Side-chain swaps in a nanobody against an Acinetobacter colicin immunity protein

The surface this nanobody covers on its target, a colicin immunity protein from Acinetobacter, is made of helices and an adjoining loop. The helices mix charged and polar side chains with hydrophobic ones, while the loop presents a threonine, a glutamate and a phenylalanine. Every structure and binding outcome here is a computed prediction, not a laboratory measurement.

Target sequence: MLRNIDKIVLDKLYFILENEIFDYRIVAKEAYLIRLDMDYLELSEDLQNLIDELIGMDTGEEGEFSLTKDEIIAKINSIENLR

Starting nanobody sequence: QVQLVESGGGLVQPGGSLRLSCAASGFSDPNIVVLWMGWFRQAPGQGLEAVAVIFISSGRLYYADSVKGRFTISRDNSKNTLYLQMNSLRAEDTAVYYCAALVMDYGLPGGLLPYWGQGTLVTVSS

The two are predicted to dock like this:
């Protein structure tokens, strides 16, 4: 079962991903900002893991550690379908 | 504090195999979150190249195209030990190999902190 705070964060991620141009650096930056929020530790474990993975996308050279947009959406859908 | 110590480097013939180990310590601090651990290499006159990385939370793996199918990264979950199994070695794999970890420390303002080992030399030569 997803908590209200999980749904708020997932909605933020969907909003970022709906931009016409996918930019892994923007997604990683927004994930980092979510990670700094004091409510992060209250997120479900699966969502915390996704946030940490998204932060990691911008830690290599020229996107080598990036997930694709579709991979991120699939992970989000998996979290929404699990409880 | 986080420390990384590599071992297992050496001289090996082309086609041979070698297993690198990285003993990690200092990860027990509850303020420390490891985002990834990995192996990087630097050949003479070259910059650092990410060879293989494991993202700790998801288990997702990254491999450089030049090593796919030949190298395998793994981690012993009961120990803070990272491994790189290198098979079918080639002369172009000759480099100093570094164990690395990217860490977020809740107790520090801002960013991500990389930690590096001292490096272990791998030479692939007849």
């Amino acid at each position: 079962m997803l908590r209200n705070i999980d749904k708020i964060v997932l909605d933020k991620l969907y909003f970022i991903l709906e931009n016409e141009i996918f930019d892994y650096r923007i997604v990683a930056k927004e994930a980092y900002l979510i990670r700094l929020d004091m409510d992060y530790l209250e997120l479900s474990e699966d969502l915390q893991n996704l946030i940490d993975e998204l932060i990691g996308m911008d830690t290599g050279e020229e996107g080598e550690f990036s997930l694709t947009k579709d991979e991120i959406i699939a992970k989000i859908n998996s979290i929404e379908n699990l409880r | 504090q986080v420390q990384l110590v590599e071992s297992g480097g050496g001289l090996v013939q082309p086609g041979g195999s070698l297993r690198l180990s990285c003993a990690a310590s200092g990860f027990s601090d509850p303020n420390i979150v490891v985002l990834w651990m990995g192996w990087f290499r630097q050949a003479p006159g070259q910059g650092l190249e990410a060879v293989a990385v494991i993202f700790i939370s998801s288990g997702r793996l990254y491999y450089a195209d030049s090593v796919k199918g030949r190298f395998t990264i793994s981690r012993d979950n009961s120990k803070n030990t990272l491994y790189l199994q290198m098979n079918s070695l080639r002369a172009e794999d000759t480099a100093v190999y570094y164990c690395a970890a990217l860490v977020m420390d809740y107790g520090l303002p801002g960013g991500l902190l990389p930690y590096w080992g001292q490096g272990t030399l791998v030479t692939v030569s007849s």

Residues are numbered sequentially along each chain, not by an antibody scheme. In the starting design, the binder's Trp36, Ala50, Val53, Phe55 and Tyr62 gather around Phe65 in the target's loop. CDR2, the second of the binder's three binding loops, also meets target Asn49 and Glu53, while CDR3 covers target Tyr32, Arg35, Ile55 and Thr59. Each variant is built on, and compared with, the best design so far, called the current lead.

1. With the swap of Met104 to Tyr in CDR3, predicted binding falls. The methionine lies against target Tyr32, Arg35 and Ile55, and its flexible chain may fit among them more easily than a rigid ring. This is only an inference, as the variant cannot be placed reliably on the target. The starting design remains the lead.

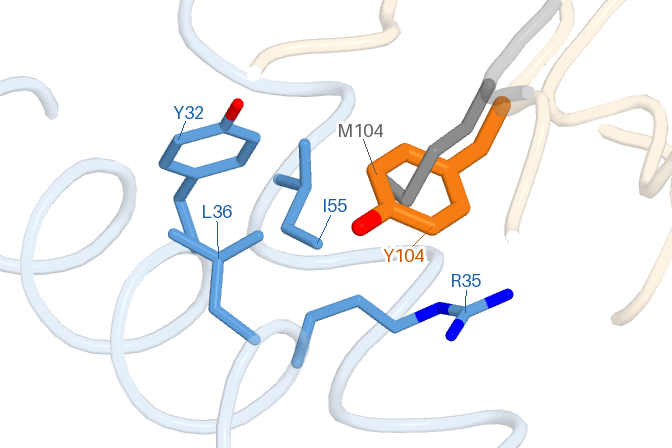
Met104 to Tyr, with the old side chain in gray, the new one in orange, and target Tyr32, Arg35, Leu36 and Ile55 in blue. The close-ups each come from a single predicted structure, whose polar contacts are dashed; a bond that most other predictions lack is treated as absent in the text.

2. The Ser57 to Leu form of the binder is predicted to grip the target less tightly. This CDR2 serine rests against target Asn49, a polar neighbor that may not welcome a larger, purely hydrophobic group. The modelled complex is too uncertain to show what the leucine does, and serine stays.

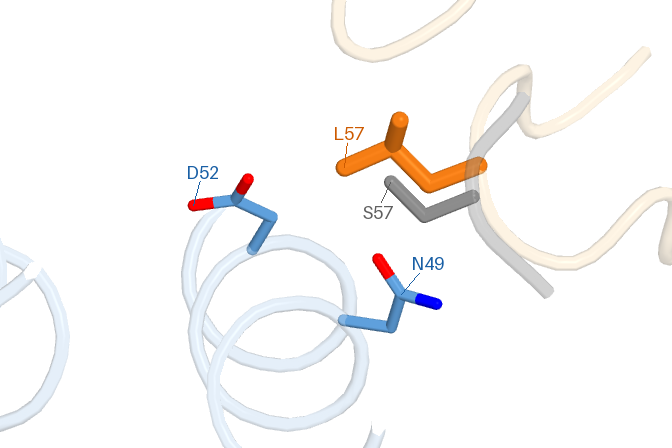
Ser57 to Leu, shown with target Asn49 and Asp52.

3. A variant combining Tyr106 to Phe and Gly111 to Glu, both in CDR3, is compared with the current lead, and its predicted binding is better. Without its hydroxyl, ring 106 gives up a hydrogen bond to target Arg35, but it still lies against that residue and now meets target Leu36 too. Glu111 keeps the backbone hydrogen bond that glycine makes to target Tyr32. Elsewhere, binder Ser57 gains a hydrogen bond to target Asp52, while binder Leu35 loses touch with that aspartate. A less polar ring plausibly suits the target's leucine, but neither swap can be credited alone. Both are carried forward.

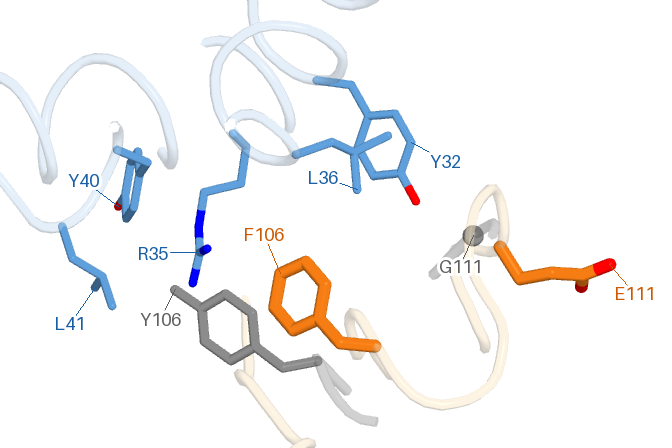
Tyr106 to Phe and Gly111 to Glu, shown with target Tyr32, Arg35, Leu36, Tyr40 and Leu41.

4. After Ser58 to His in CDR2, the binder is expected to hold the target more loosely than the current lead does. The lead's serine simply touches target Glu53, whereas histidine hydrogen bonds to it and reaches target Asn49 and Leu50. Binder Ser57 moves its hydrogen bond from target Asp52 to the backbone of Asn49, and binder Leu35 shifts from target Ile55 to Asp52. These contacts do not explain the decline, a reminder that touching more of the target need not help. The swap is dropped.

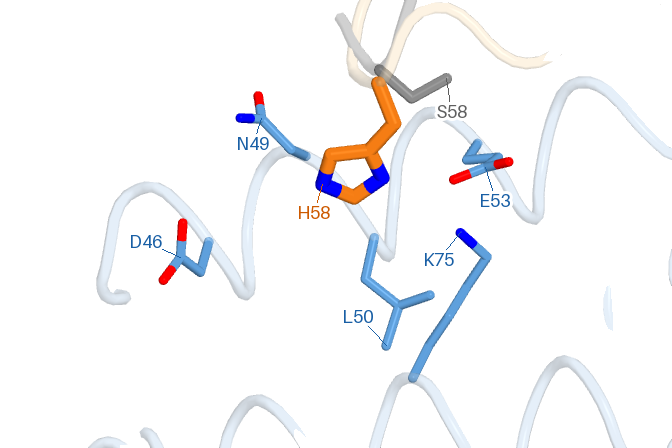
Ser58 to His, shown with target Asp46, Asn49, Leu50, Glu53 and Lys75.

5. For Phe55 to Thr in CDR2, predicted affinity is sharply down. The phenylalanine covers target Gly56 and meets target Phe65. Glycine leaves a helix surface open to a broad ring, and threonine is probably too short to fill that space, though the variant yields no dependable structure. The lead keeps Phe55.

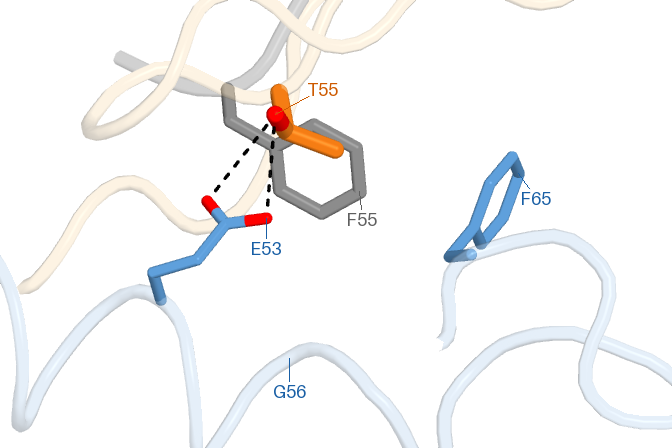
Phe55 to Thr, shown with target Glu53, Gly56 and Phe65.

6. Consider Tyr62 to Thr in CDR2, which worsens modelled binding. Tyrosine hydrogen bonds to target Glu64 and lies against both Glu64 and Phe65, while threonine only grazes them. Other contacts rearrange, with some gains but also the loss of binder Leu102 against target Thr59 and binder Phe106 against target Leu36. The site appears to need the reach of a ring with a polar tip, and Tyr62 is retained.

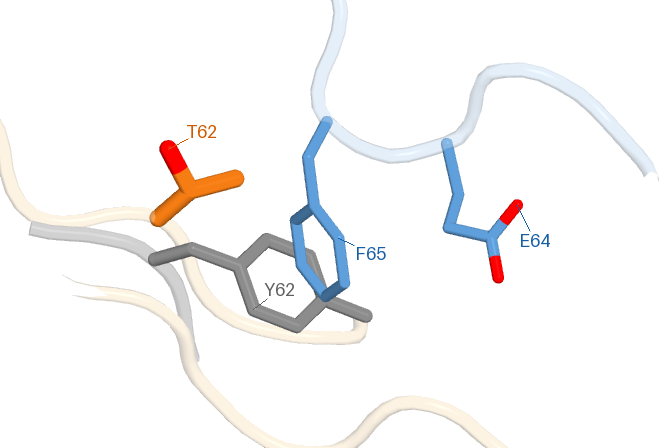
Tyr62 to Thr, shown with target Glu64 and Phe65.

7. With Ser58 to Thr in place in CDR2, predicted binding rises greatly. Where serine only touches target Glu53, threonine also hydrogen bonds to it and nestles against target Asn49. Binder Ser57 again trades its bond to target Asp52 for one to the Asn49 backbone. Histidine makes similar contacts and fares worse, so the difference may lie in fit: threonine adds just a methyl group, and its branched shape may steady the hydroxyl without crowding. This variant becomes the lead.

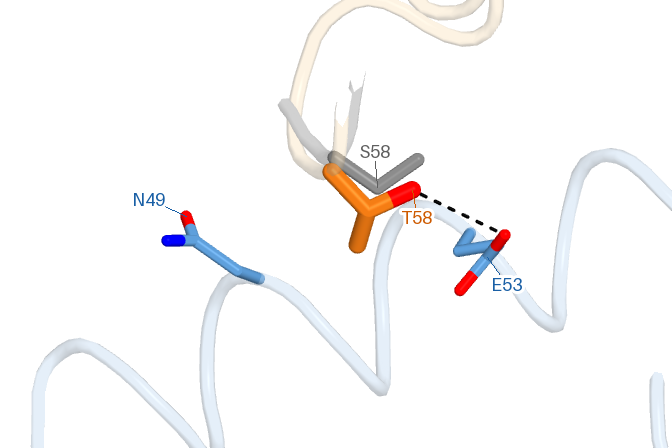
Ser58 to Thr, shown with target Asn49 and Glu53.

8. The form carrying Leu35 to Asn in CDR1 and Thr58 to Arg in CDR2 is predicted to grip far less tightly. In the lead, the leucine touches target Ile55 and the threonine engages target Asn49 and Glu53. No trustworthy arrangement emerges for the variant. Asparagine may forfeit a hydrophobic contact, and arginine may be too long despite a charge that complements the glutamate, but their effects cannot be separated. Neither is kept.

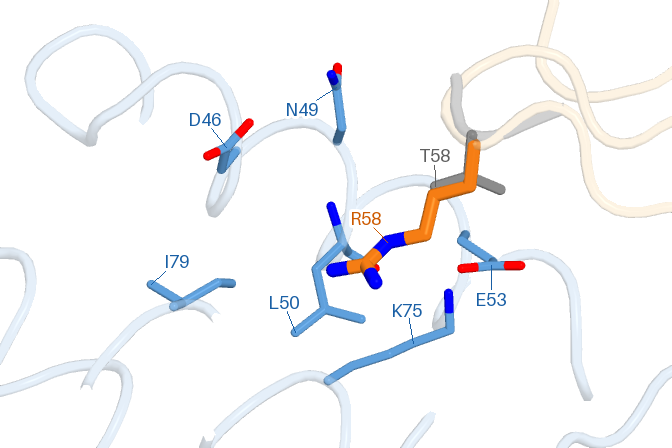
Thr58 to Arg, with the variant laid onto the earlier design's pose, shown with target residues including Asn49, Leu50, Glu53 and Lys75.

9. The Met104 to Ile variant, altered in CDR3, is weighed against the current lead, and its computed binding is about the same. Methionine here lies against target Arg35 and Ile55, while isoleucine only brushes those two and Tyr32. Taken with the tyrosine result, this suggests that avoiding a bulky ring matters more here than close packing. Methionine stays.

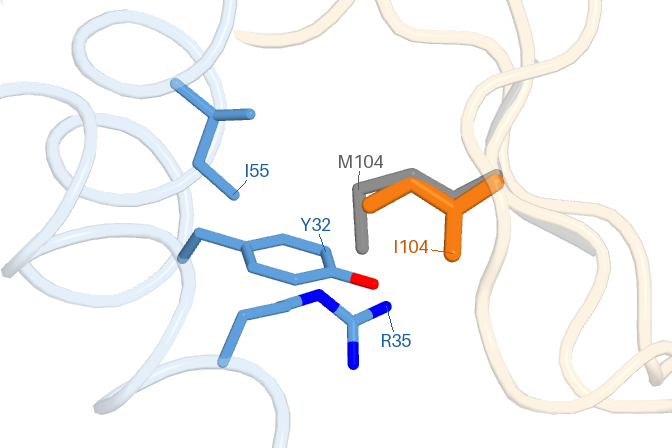
Met104 to Ile, shown with target Tyr32, Arg35 and Ile55.

10. After Trp36 to Phe in CDR1 and Phe106 to Trp in CDR3, the binder is expected to hold on far more loosely than the current lead. Binder Trp36 hydrogen bonds to target Thr59 and leans on target Phe65, while binder Phe106 sits against target Arg35 and Leu36. Phenylalanine lacks tryptophan's hydrogen-bonding ring nitrogen, and a larger ring at 106 may crowd its neighbors. With two swaps and an uncertain structure, the cause remains open, and both are discarded.

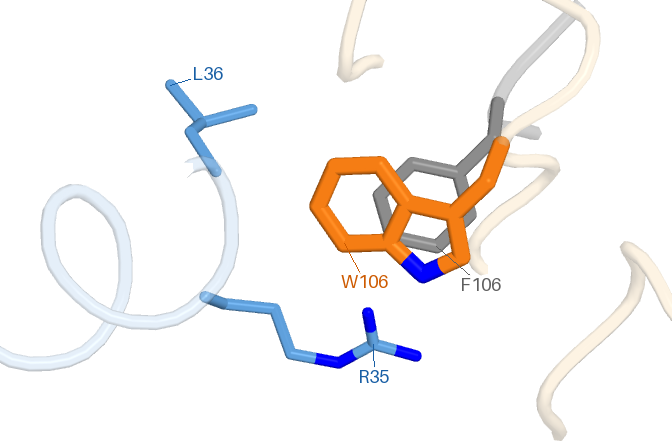
Phe106 to Trp, shown with target Arg35 and Leu36.

11. For Val53 to Ala together with Thr58 to Ser, both in CDR2, predicted affinity drops steeply. Alanine still touches target Phe65, as valine does. Serine keeps the hydrogen bond to target Glu53 but loses threonine's snug contact with that residue and Asn49. The bonds from binder Ser57 to target Asn49 and binder Tyr62 to target Glu64 also vanish, although some new contacts form along the target's loop. Undoing the swap from variant 7 probably explains much of the loss, while alanine's share is unknown. The lead is unchanged.

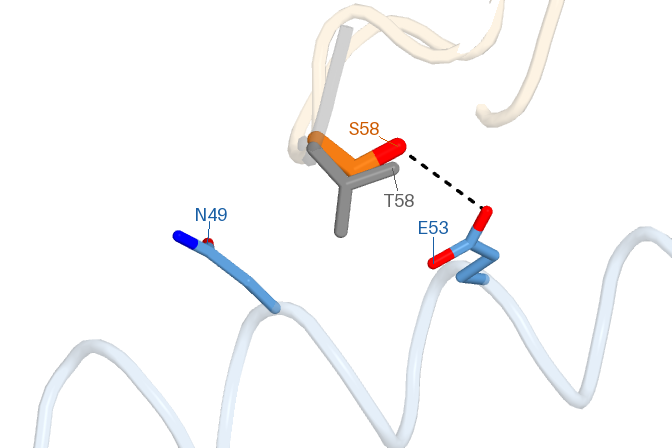
Thr58 to Ser, shown with target Asn49 and Glu53.

12. Consider Pro114 to Lys in CDR3, which improves predicted binding. Proline makes no lasting contact with the target, whereas lysine lies along target Thr59 and hydrogen bonds to its backbone. Binder Phe55, Met104 and Leu112 also gain contacts with target Glu53, Leu36 and Tyr32, respectively. Lysine's length and amino group seem to suit this backbone site, and removing proline's constraint may help CDR3 settle. The swap joins the lead.

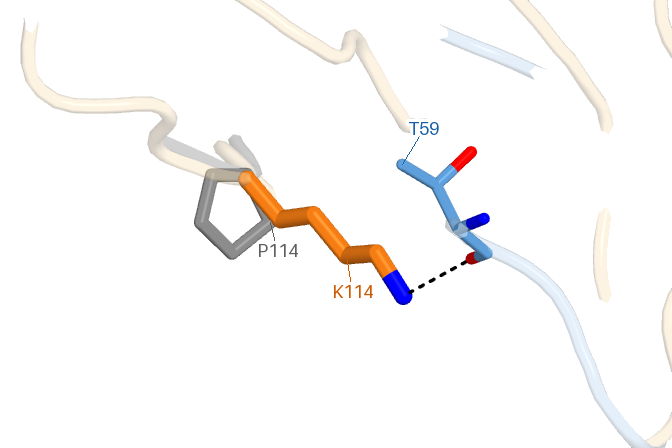
Pro114 to Lys, shown with target Thr59.

13. With Trp36 to His in CDR1, modelled binding falls a long way. Histidine preserves the hydrogen bond to target Thr59 but rests on target Gly56 instead of Phe65. Binder Tyr62 also loses its bond to target Glu64, and binder Lys114 no longer lies closely along Thr59. The hydrogen bond alone seems insufficient, which points to the value of tryptophan's broad ring against the target's phenylalanine. Trp36 stays.

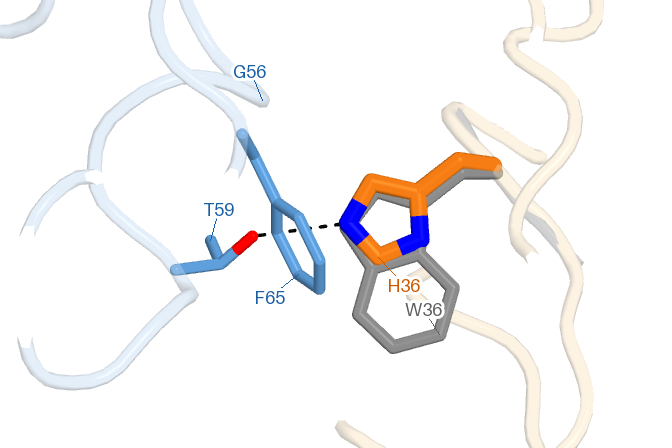
Trp36 to His, shown with target Gly56, Thr59 and Phe65.

14. The Leu102 to Asp form, changed in CDR3, is predicted to grip much less tightly. Leucine presses against target Thr59, while aspartate hardly reaches Thr59 or Gly56. Nearby contacts reshuffle, and the losses include binder Tyr62's bond to target Glu64 and binder Leu112's contact with target Tyr32. A likely cost is drawing a charged group out of water without giving it a partner. The lead keeps its leucine.

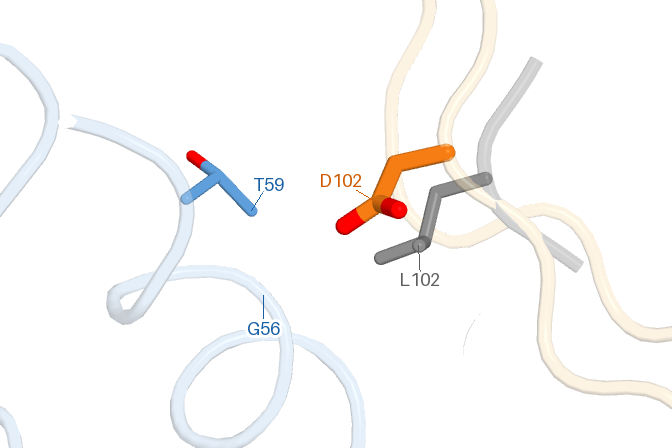
Leu102 to Asp, shown with target Gly56 and Thr59.

15. The Glu111 to Arg variant, altered in CDR3, is set against the current lead, and its predicted binding is roughly equivalent. Glutamate by now only skims target Tyr32, and arginine finds no consistent partner. Tolerance of a charge reversal suggests that this side chain contributes little to the interface. Glu111 is retained.

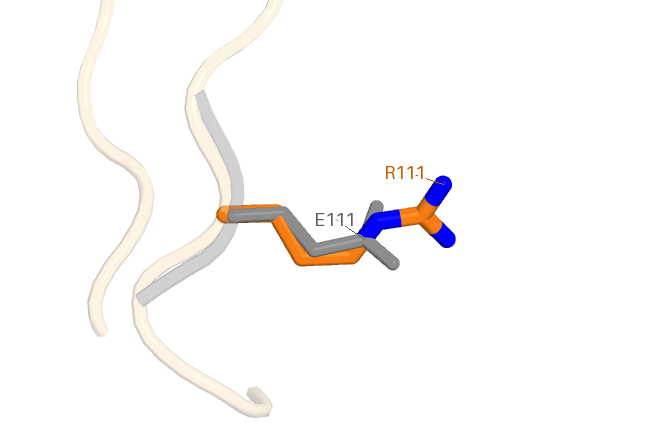
Glu111 to Arg, with no target residue near enough to be drawn.

16. After Trp36 to Val in CDR1, the binder is expected to hold the target far more loosely than the current lead does. Valine touches target Gly56 but supplies neither tryptophan's hydrogen bond to target Thr59 nor its contact with target Phe65. Binder Tyr62 again loses its bond to target Glu64, and binder Leu102 parts from Thr59. A small hydrophobic group apparently cannot stand in for the large ring, and the swap is dropped.

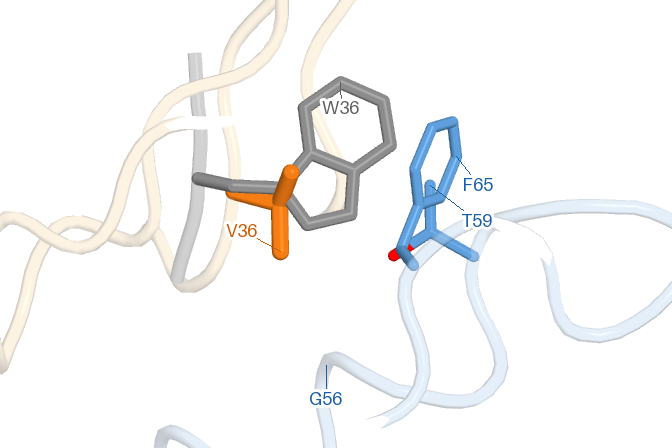
Trp36 to Val, shown with target Gly56, Thr59 and Phe65.

17. For Phe106 to Arg in CDR3, computed affinity is down. Phenylalanine lies against target Arg35, whereas the new arginine brings its own positive charge close to that residue, so repulsion is the likely cause. Binder Val33 gains a contact with target Arg35, but binder Met104 leaves target Leu36 and binder Lys114 loses its packing against target Thr59. Phe106 stays.

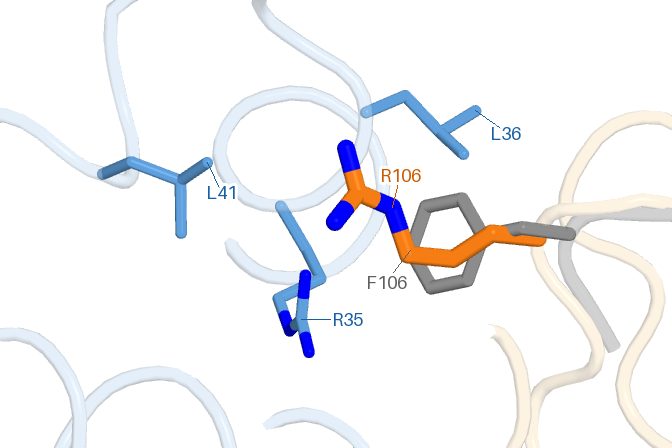
Phe106 to Arg, shown with target Arg35, Leu36 and Leu41.

The best design in the series is variant 12, which carries Ser58 to Thr, Tyr106 to Phe, Gly111 to Glu and Pro114 to Lys. Its predicted binding is far better than that of the starting design, and its interface is modelled with confidence.

Final nanobody sequence: QVQLVESGGGLVQPGGSLRLSCAASGFSDPNIVVLWMGWFRQAPGQGLEAVAVIFISTGRLYYADSVKGRFTISRDNSKNTLYLQMNSLRAEDTAVYYCAALVMDFGLPGELLKYWGQGTLVTVSS

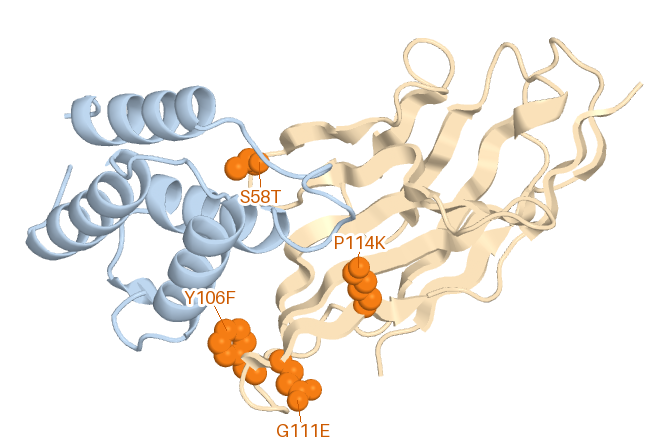
The whole final complex, with the target in pale blue, the binder in pale orange and the side chains that differ from the start as orange spheres.

Against this target, the predictions favor large aromatic side chains around target Phe65: binder Trp36, which also bonds to target Thr59, Phe55, which covers target Gly56, and Tyr62, which bonds to target Glu64. Beside target Asn49 and Glu53 they favor compact hydroxyl residues, the binder's Ser57 and especially Thr58, with binder Arg60 supplying a salt bridge to Glu53. In CDR3 they favor a hydrophobic Leu102 and a long, hydrogen-bonding Lys114 at target Thr59, and an uncharged ring at 106 against target Arg35. Binder position 104 accepts methionine or isoleucine, and 111 accepts either charge. On the binder, the predictions argue against shrinking the rings at 36, 55 or 62, putting bulky side chains at 57, 58 or 104, and placing a negative charge at 102 or a positive one at 106.